# Mutating a nanobody against a DUF6878 protein

The target is a DUF6878 domain-containing protein from Sphingomonadaceae, and the sequence used may be just one of its domains. The site combines a helix, an exposed nonpolar patch and neighbouring acidic loops.

Target: MSDTATAAPPAAGSAFDACKQAFFPILAAHGIARVTIGYNGEGDEGQVNDVAAFDDAGDQVDLPAVDCERHQLGFDGTIASDVTDLASALDSFATEALCALYMGWEDNAGSCGELEILTAPRTVTLTHNWRIETFDTTVSEL

Starting nanobody: DVQLQASGGGSVQAGGSLRLSCVASQNLSNFYELGWYRQVPGSQRERVALIYAVLTNYAGSVEGRFTISRDNAKNSIYLQMNNLKPEDSAVYYCRAWDGRKYWGQGTQVTVSS

This is the structural model for those sequences.
Amino acid sequence: MSDTATAAPPAAGSAFDACKQAFFPILAAHGIARVTIGYNGEGDEGQVNDVAAFDDAGDQVDLPAVDCERHQLGFDGTIASDVTDLASALDSFATEALCALYMGWEDNAGSCGELEILTAPRTVTLTHNWRIETFDTTVSEL
Amino acid sequence: DVQLQASGGGSVQAGGSLRLSCVASQNLSNFYELGWYRQVPGSQRERVALIYAVLTNYAGSVEGRFTISRDNAKNSIYLQMNNLKPEDSAVYYCRAWDGRKYWGQGTQVTVSS
Repeated sequence: MSDTATAAPPAAGSAFDACKQAFFPILAAHGIARVTIGYNGEGDEGQVNDVAAFDDAGDQVDLPAVDCERHQLGFDGTIASDVTDLASALDSFATEALCALYMGWEDNAGSCGELEILTAPRTVTLTHNWRIETFDTTVSEL
Repeated sequence: DVQLQASGGGSVQAGGSLRLSCVASQNLSNFYELGWYRQVPGSQRERVALIYAVLTNYAGSVEGRFTISRDNAKNSIYLQMNNLKPEDSAVYYCRAWDGRKYWGQGTQVTVSS
């Protein structure tokens, strides 16, 4: 049992597992070794940035224009499912993960981070950074 | 455009209850997060309660006293505020978020004594 990683609420975890079961085979079949999804939220704005994909050599490649199942946590705790393009499915996955794990991440000083998907080990890692304010104090004698 | 209309504010003595309502001009399913924020003059607007799907998140100062809920058929969210305290006095705003933030007009809550 892995008890050291940040765990999503159980209902959201089932939706995430379904999404991963859908997109990992597609990523593998198209030679995509790594996907990154950056996000930045501050003030009144919050955005999940462009999805970036990389092959085994580490070169950036386009995501294939293919369909992918999308699974989302529903209002009653059930999973709502549809089909969309792979890029939109990955974008939705990242947005849903942020809402489930860090609801309100876009507020105030905000946060930024990156969701990293590694195809071979079938891992998804979310690196989340809360912004903090510090002071650089200067004292002068008149 | 998304329009949100908040209502239900008023004056109440400490220990009392109020229920805020917010009606959206679109289906609530168009949004990821919905919720309530509050602001006192001179301060930043602070999160009070958010709802995403079946999940909720509350500010520590209101947990156990406030309850957010939604009625998708009426395109509405609610904030039930129990055991109100003077420090709960503020203008309360509803908000929807779909990647952009949409704010309702405020409704004043004033808690006396």

Numbering runs sequentially along each chain, not by an antibody scheme. Mutated residues always belong to the nanobody. All structures, and all verdicts on whether binding rises, falls or holds, come from computation rather than measurement. Each design is built on and compared with the best so far, the incumbent, which changes only when a design beats it.

1. Y32I + L50F + Y52K + L55R. Y32 rests on the target helix at T95, E96 and C99, while the three CDR2 residues cover target P9, L73, E96, C99, A100 and M103. The design is far inferior by the score and has no reliable pose. Putting two charges on a largely nonpolar surface is a plausible cause.

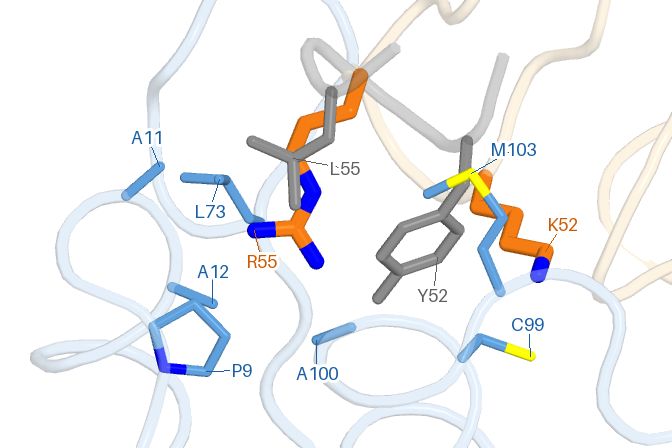
Y52K and L55R near target P9, L73, C99 and M103, with old side chains gray, new ones orange and target residues blue. Throughout, dashed lines are the polar contacts of just the one model drawn; the text counts only contacts that most of the models share.

2. Y32R + E33L + A53E + L55Y. Y32 lies on the helix, E33 hydrogen-bonds to the backbone of target G104, A53 meets target L73, and L55 touches target P9, L73 and A100. The combination is predicted to be very harmful. The nanobody cannot be placed with confidence, so contacts cannot identify the culprit.

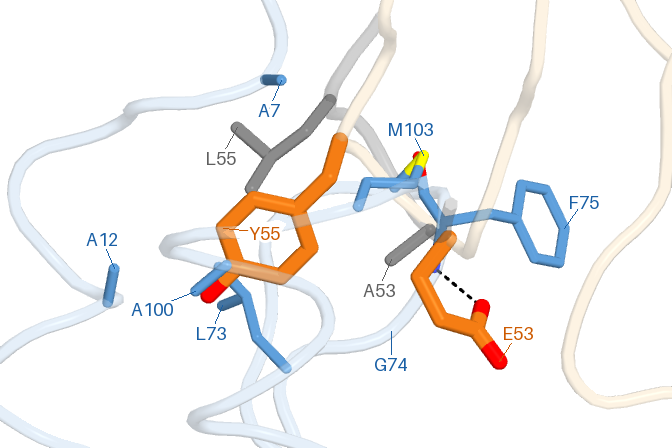
L55Y and A53E near target L73, G74, F75 and A100.

3. Y32K + L50F + Y52N + N57D. The tyrosines cover the target helix, and L50 and N57 flank target M103. Again the result is far inferior by the score, with no dependable pose. Losing both rings may strip away too much packing surface.

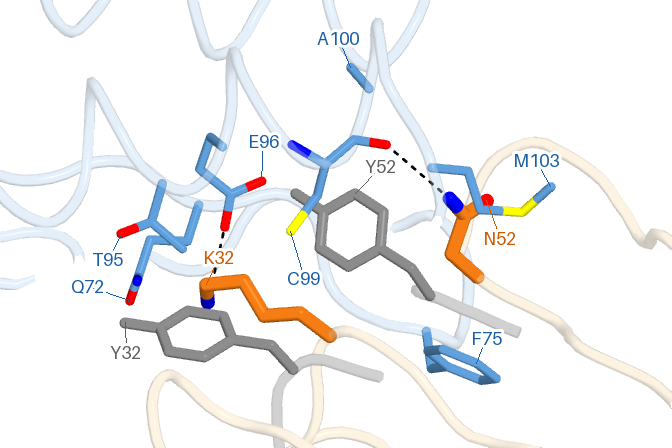
Y32K and Y52N near target T95, E96, C99 and M103.

4. S29R + Y52F + G99K. S29 touches target F75, Y52 hydrogen-bonds to target E96, and G99 only grazes target G46. This design is superior by the score and becomes the incumbent. R29 still meets F75, and F52 keeps the ring's packing without the hydrogen bond. K99 forms a salt bridge with target D91 and lies against T95. That added reach probably matters, although three mutations share the credit.

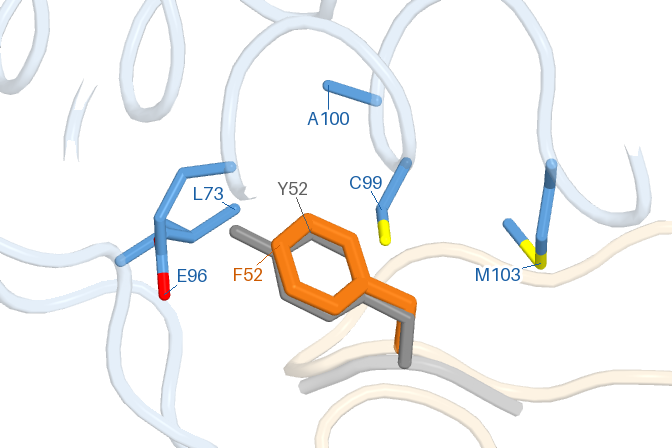
Y52F beside target L73, E96, C99, A100 and M103.

5. Y32Q + A59Y. Y32 now rests on target T95 and E96, whereas A59 has no lasting contact. The pair is predicted to be strongly harmful. Q32 retains only T95, and nanobody W97 loses target C99. Y59 gains a hydrogen bond to the backbone of target M103, which apparently cannot offset thinner packing along the helix.

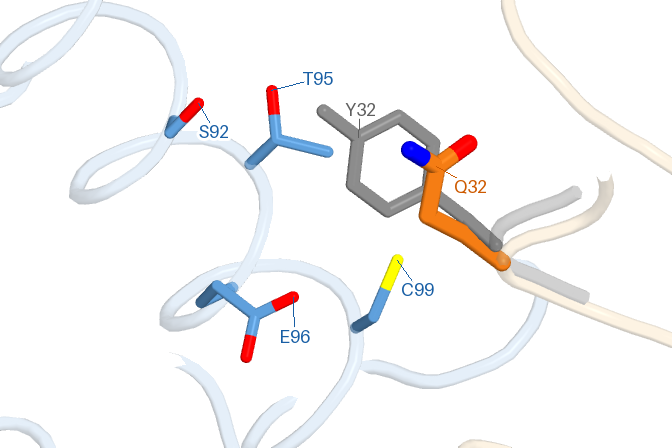
Y32Q beside target S92, T95, E96 and C99.

6. Y32F + F52L. Y32 leans on target T95 and E96, and F52 spans target E96, C99, A100 and M103. By the score the design is far inferior, and its placement is uncertain. Both positions stay hydrophobic, so ring shape at 52 or the hydroxyl at 32 may count for more than greasiness alone.

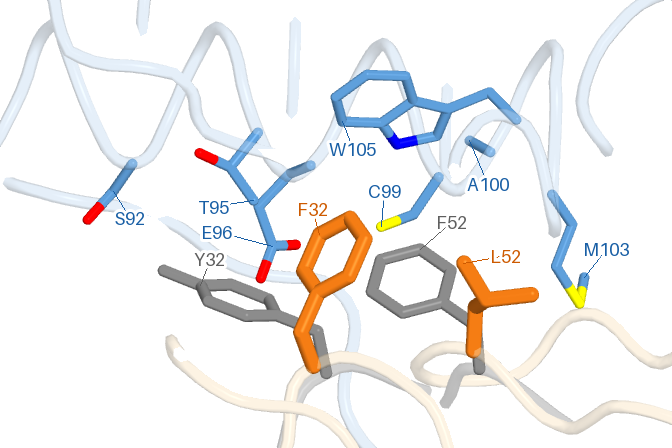
Y32F and F52L, laid onto the earlier design's pose, near target T95, E96, C99 and M103.

7. L55I + K101Y. L55 contacts target P9, L73 and A100. K101, in CDR3, lies against target D44 and E106 and bonds to the E106 backbone. The mutations are predicted to be helpful and are carried forward. I55 adds target M103. Y101 lies along target E45, G46 and E106, hydrogen-bonding to E106 and the G46 backbone. Nanobody R45 gains a salt bridge to target D44, while R95 loses one to target D107. Even this acidic surface may suit a hydrogen-bonding ring better than another positive charge.

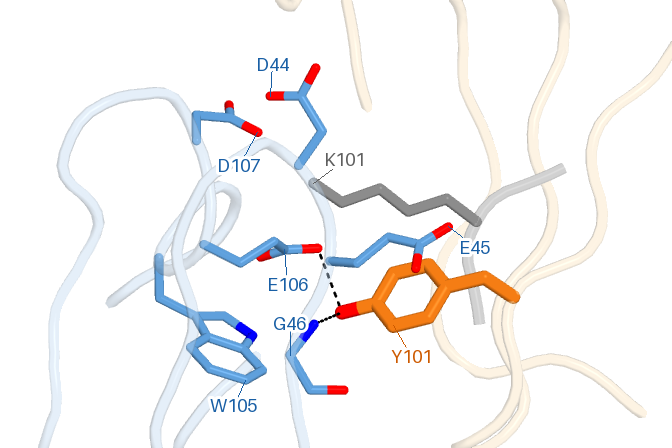
K101Y among target D44, E45, G46, E106 and D107.

8. K99F + Y101R. K99 pairs with target D91 and hydrogen-bonds to T95, while Y101 bridges target G46 and E106. The outcome is far inferior by the score. F99 touches target V48 and T95 and bonds backbone to backbone with G46, but cannot form a salt bridge. R101 turns to target G43, D44 and D107. Its new charge pair seems poor compensation for the lost anchors.

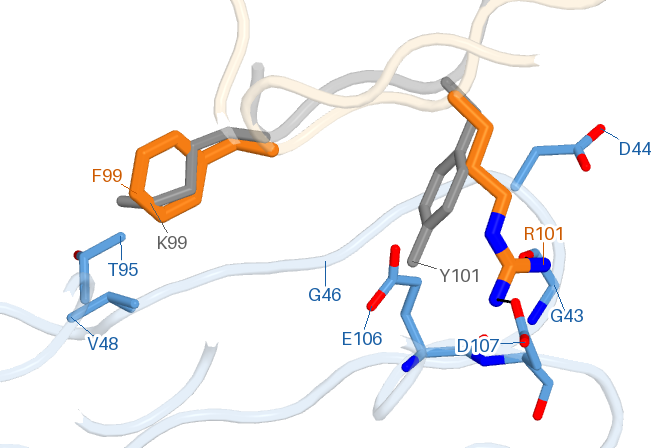
Y101R and K99F near target D44, G46, T95 and D107, with the old binder laid onto the new pose.

9. V54I + I55E + W97F + Y101R. V54 touches target F75, D76 and G77, I55 the nonpolar patch, W97 target V48, T95 and C99, and Y101 target E45, G46 and E106. The set is predicted to be very harmful. I54 loses F75, E55 hardly reaches the patch, F97 gives up V48 and T95, and R101 loses G46. Weakened packing in several places is the likely reason.

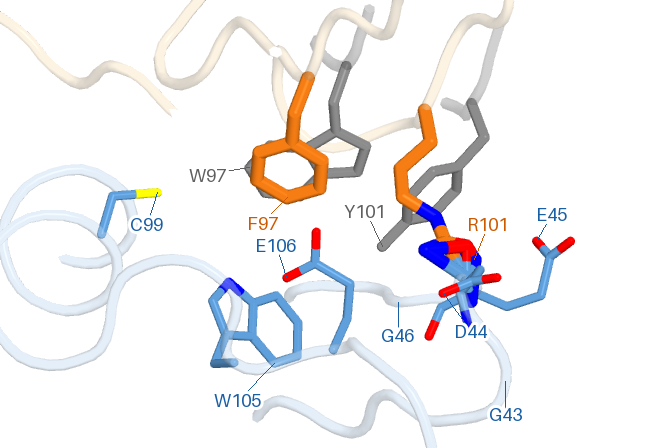
Y101R and W97F near target D44, E45, C99 and W105.

10. Y32F + F52Y + K99R. The two rings sit on the target helix, and K99 engages target V48, D91 and T95. This design is inferior by the score. F32 keeps its contacts, Y52 regains the hydrogen bond to target E96, and R99 keeps D91 but loses T95, which may explain the decline. Since F32 allows a pose here, L52 becomes the likelier disruptor in design 6.

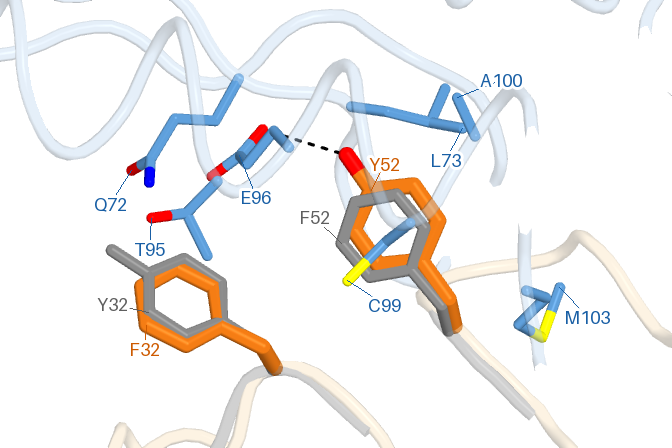
F52Y and Y32F beside target T95, E96, C99 and M103.

11. L28I + I55V. L28 just brushes target F75, and I55 contacts target P9, L73, A100 and M103. The pair is predicted to be harmless but offers no gain, so the incumbent stays. I28 makes no steady contact, and V55 keeps only P9 and M103. Position 55 appears to tolerate a smaller aliphatic group.

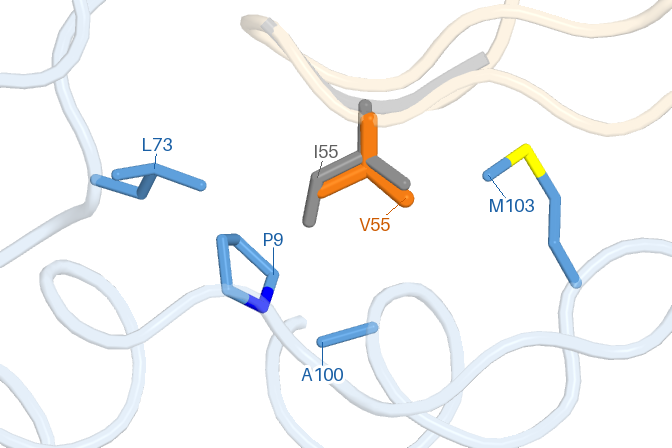
I55V beside target P9, L73, A100 and M103.

12. E33T + A53S + V54Y + I55L. E33 touches target C99 and M103 but sits near the like charge of target E106. A53 meets target L73, V54 target F75 to G77, and I55 the nonpolar patch. Superior by the score, this design becomes the incumbent. T33 keeps C99 without the charge, S53 hydrogen-bonds to the backbone of target G74, and Y54 to that of target A12. L55 touches target P9 and A100. Less repulsion and new backbone bonds probably contribute, though none is tested alone.

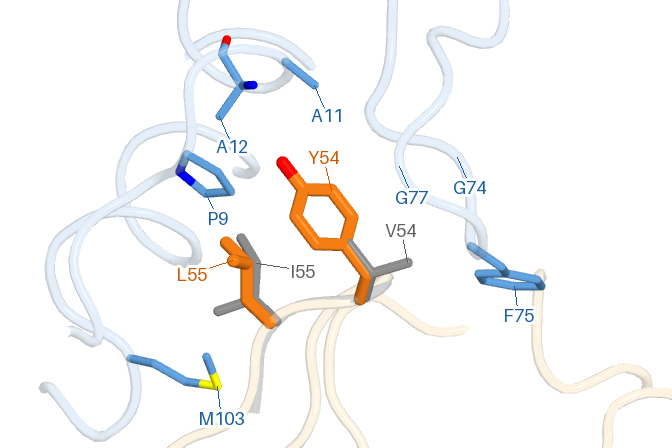
V54Y and I55L near target P9, A12, G77 and M103.

13. L28R + F52N + T56S. L28 and T56 only skim target F75 and M103, respectively, whereas F52 contacts target L73, E96, C99, A100 and M103. The mutations are predicted to be severely harmful. The nanobody shifts, with S56 bonding to target T6 and R28 finding no steady partner. N52 keeps only M103 and a bond to the C99 backbone, suggesting that the ring holds the pose in place.

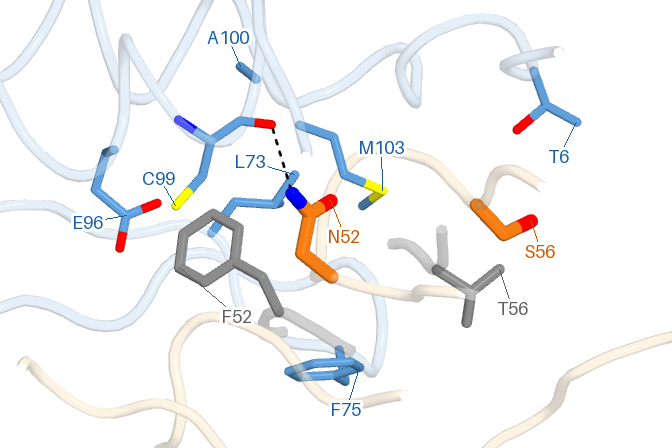
F52N and T56S near target T6, L73, C99 and M103.

14. R29G + Y54W. R29 lies against target F75, and Y54 touches target G77 and bonds to the A12 backbone. The design is level with the incumbent by the score and is not kept. G29 scarcely reaches F75, while W54 trades the hydrogen bond for contact with target P9 and A11. Either the effects cancel or neither original interaction is essential.

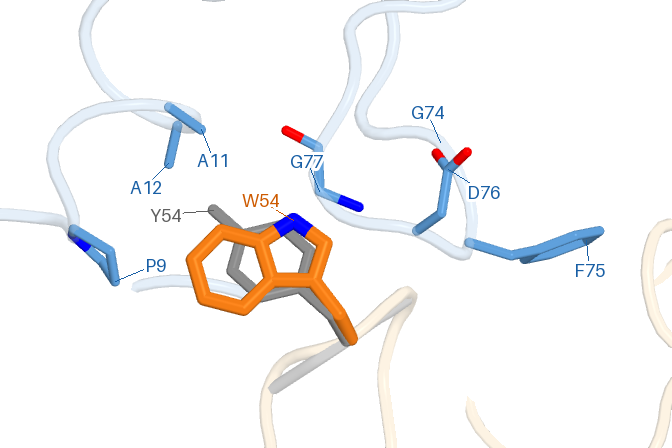
Y54W near target P9, A11, A12 and G77.

15. S53A + K99G. S53 hydrogen-bonds to the backbone of target G74, and K99 holds target V48, D91 and T95. Restoring these starting residues is predicted to be very harmful. A53 keeps target L73 but lacks the hydroxyl, and G99 has no persistent contact. At least one of these side chains therefore seems important.

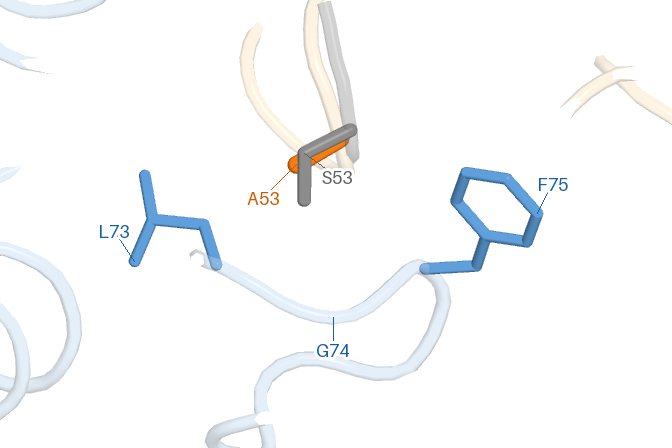
S53A beside target L73, G74 and F75.

16. F52K + S53H. F52 fills the space from target L73 to M103, and S53 sits close against target L73 and G74. The score rates this design far inferior, and no trustworthy pose emerges. A charge on the nonpolar surface, or crowding at 53, could be responsible.

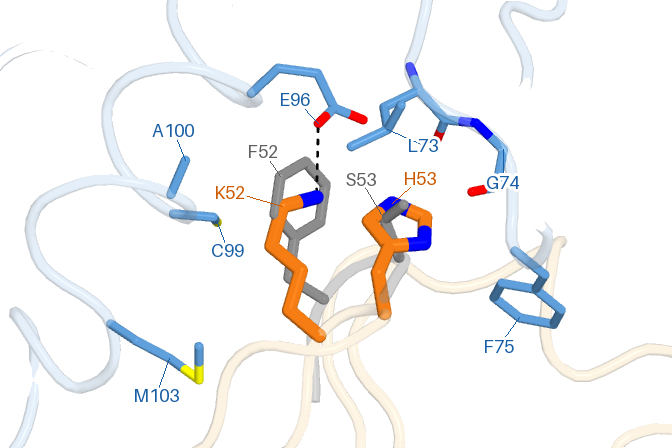
F52K and S53H near target L73, G74, C99 and M103.

17. R29D + S53A + Y54I + Y101R. R29 touches target F75, while S53, Y54 and Y101 bond to the target backbone at G74, A12 and G46. The combination is predicted to be strongly harmful. D29 nearly loses F75, and all three hydrogen bonds disappear. R101 bonds instead to the backbone of target D44 and E106, and nanobody R45 loses its bridge to D44, as in both earlier R101 designs. These losses probably add up.

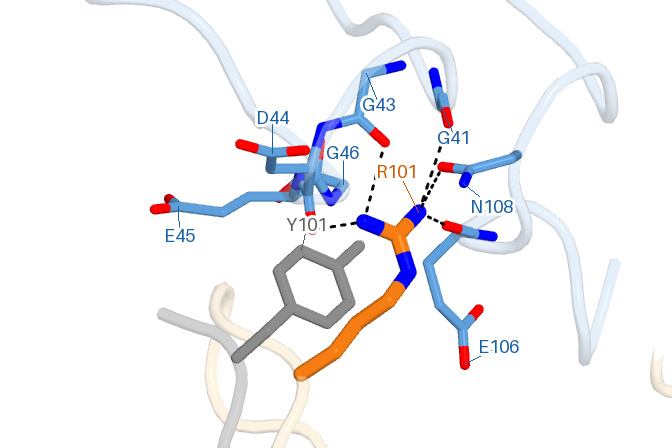
Y101R near target D44, E45, G46 and E106.

The best overall is design 12, which is far superior to the start by the score and has a confidently predicted interface. It carries S29R + E33T + Y52F + A53S + V54Y + G99K + K101Y.

Final nanobody: DVQLQASGGGSVQAGGSLRLSCVASQNLRNFYTLGWYRQVPGSQRERVALIFSYLTNYAGSVEGRFTISRDNAKNSIYLQMNNLKPEDSAVYYCRAWDKRYYWGQGTQVTVSS

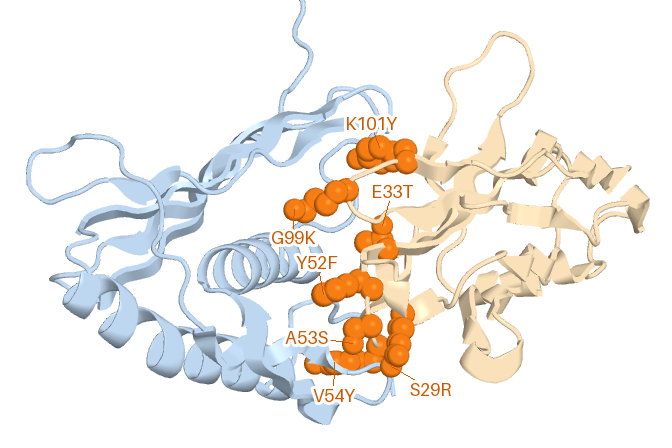
The final complex, with the target pale blue, the binder pale orange and side chains that differ from the start as orange spheres.

The predictions favor a binder with an aromatic core on the target helix: F52 over target L73, C99, A100 and M103, with Y32 and W97 beside target T95. Around that core they favor lysine at 99 for target D91 and T95, tyrosine at 101 between target G46 and E106, and a small hydroxyl at 53 for the target G74 backbone. Position 33 seems best uncharged, 54 accepts either tyrosine or tryptophan, and 55 accepts leucine, isoleucine or valine. Position 29 looks less demanding.

Because every design changes several residues, these preferences remain inferences. The predictions argue against losing the ring at 32 or 52, placing charge at 55, removing the positive side chain at 99, and choosing arginine at 101 merely because the target is acidic.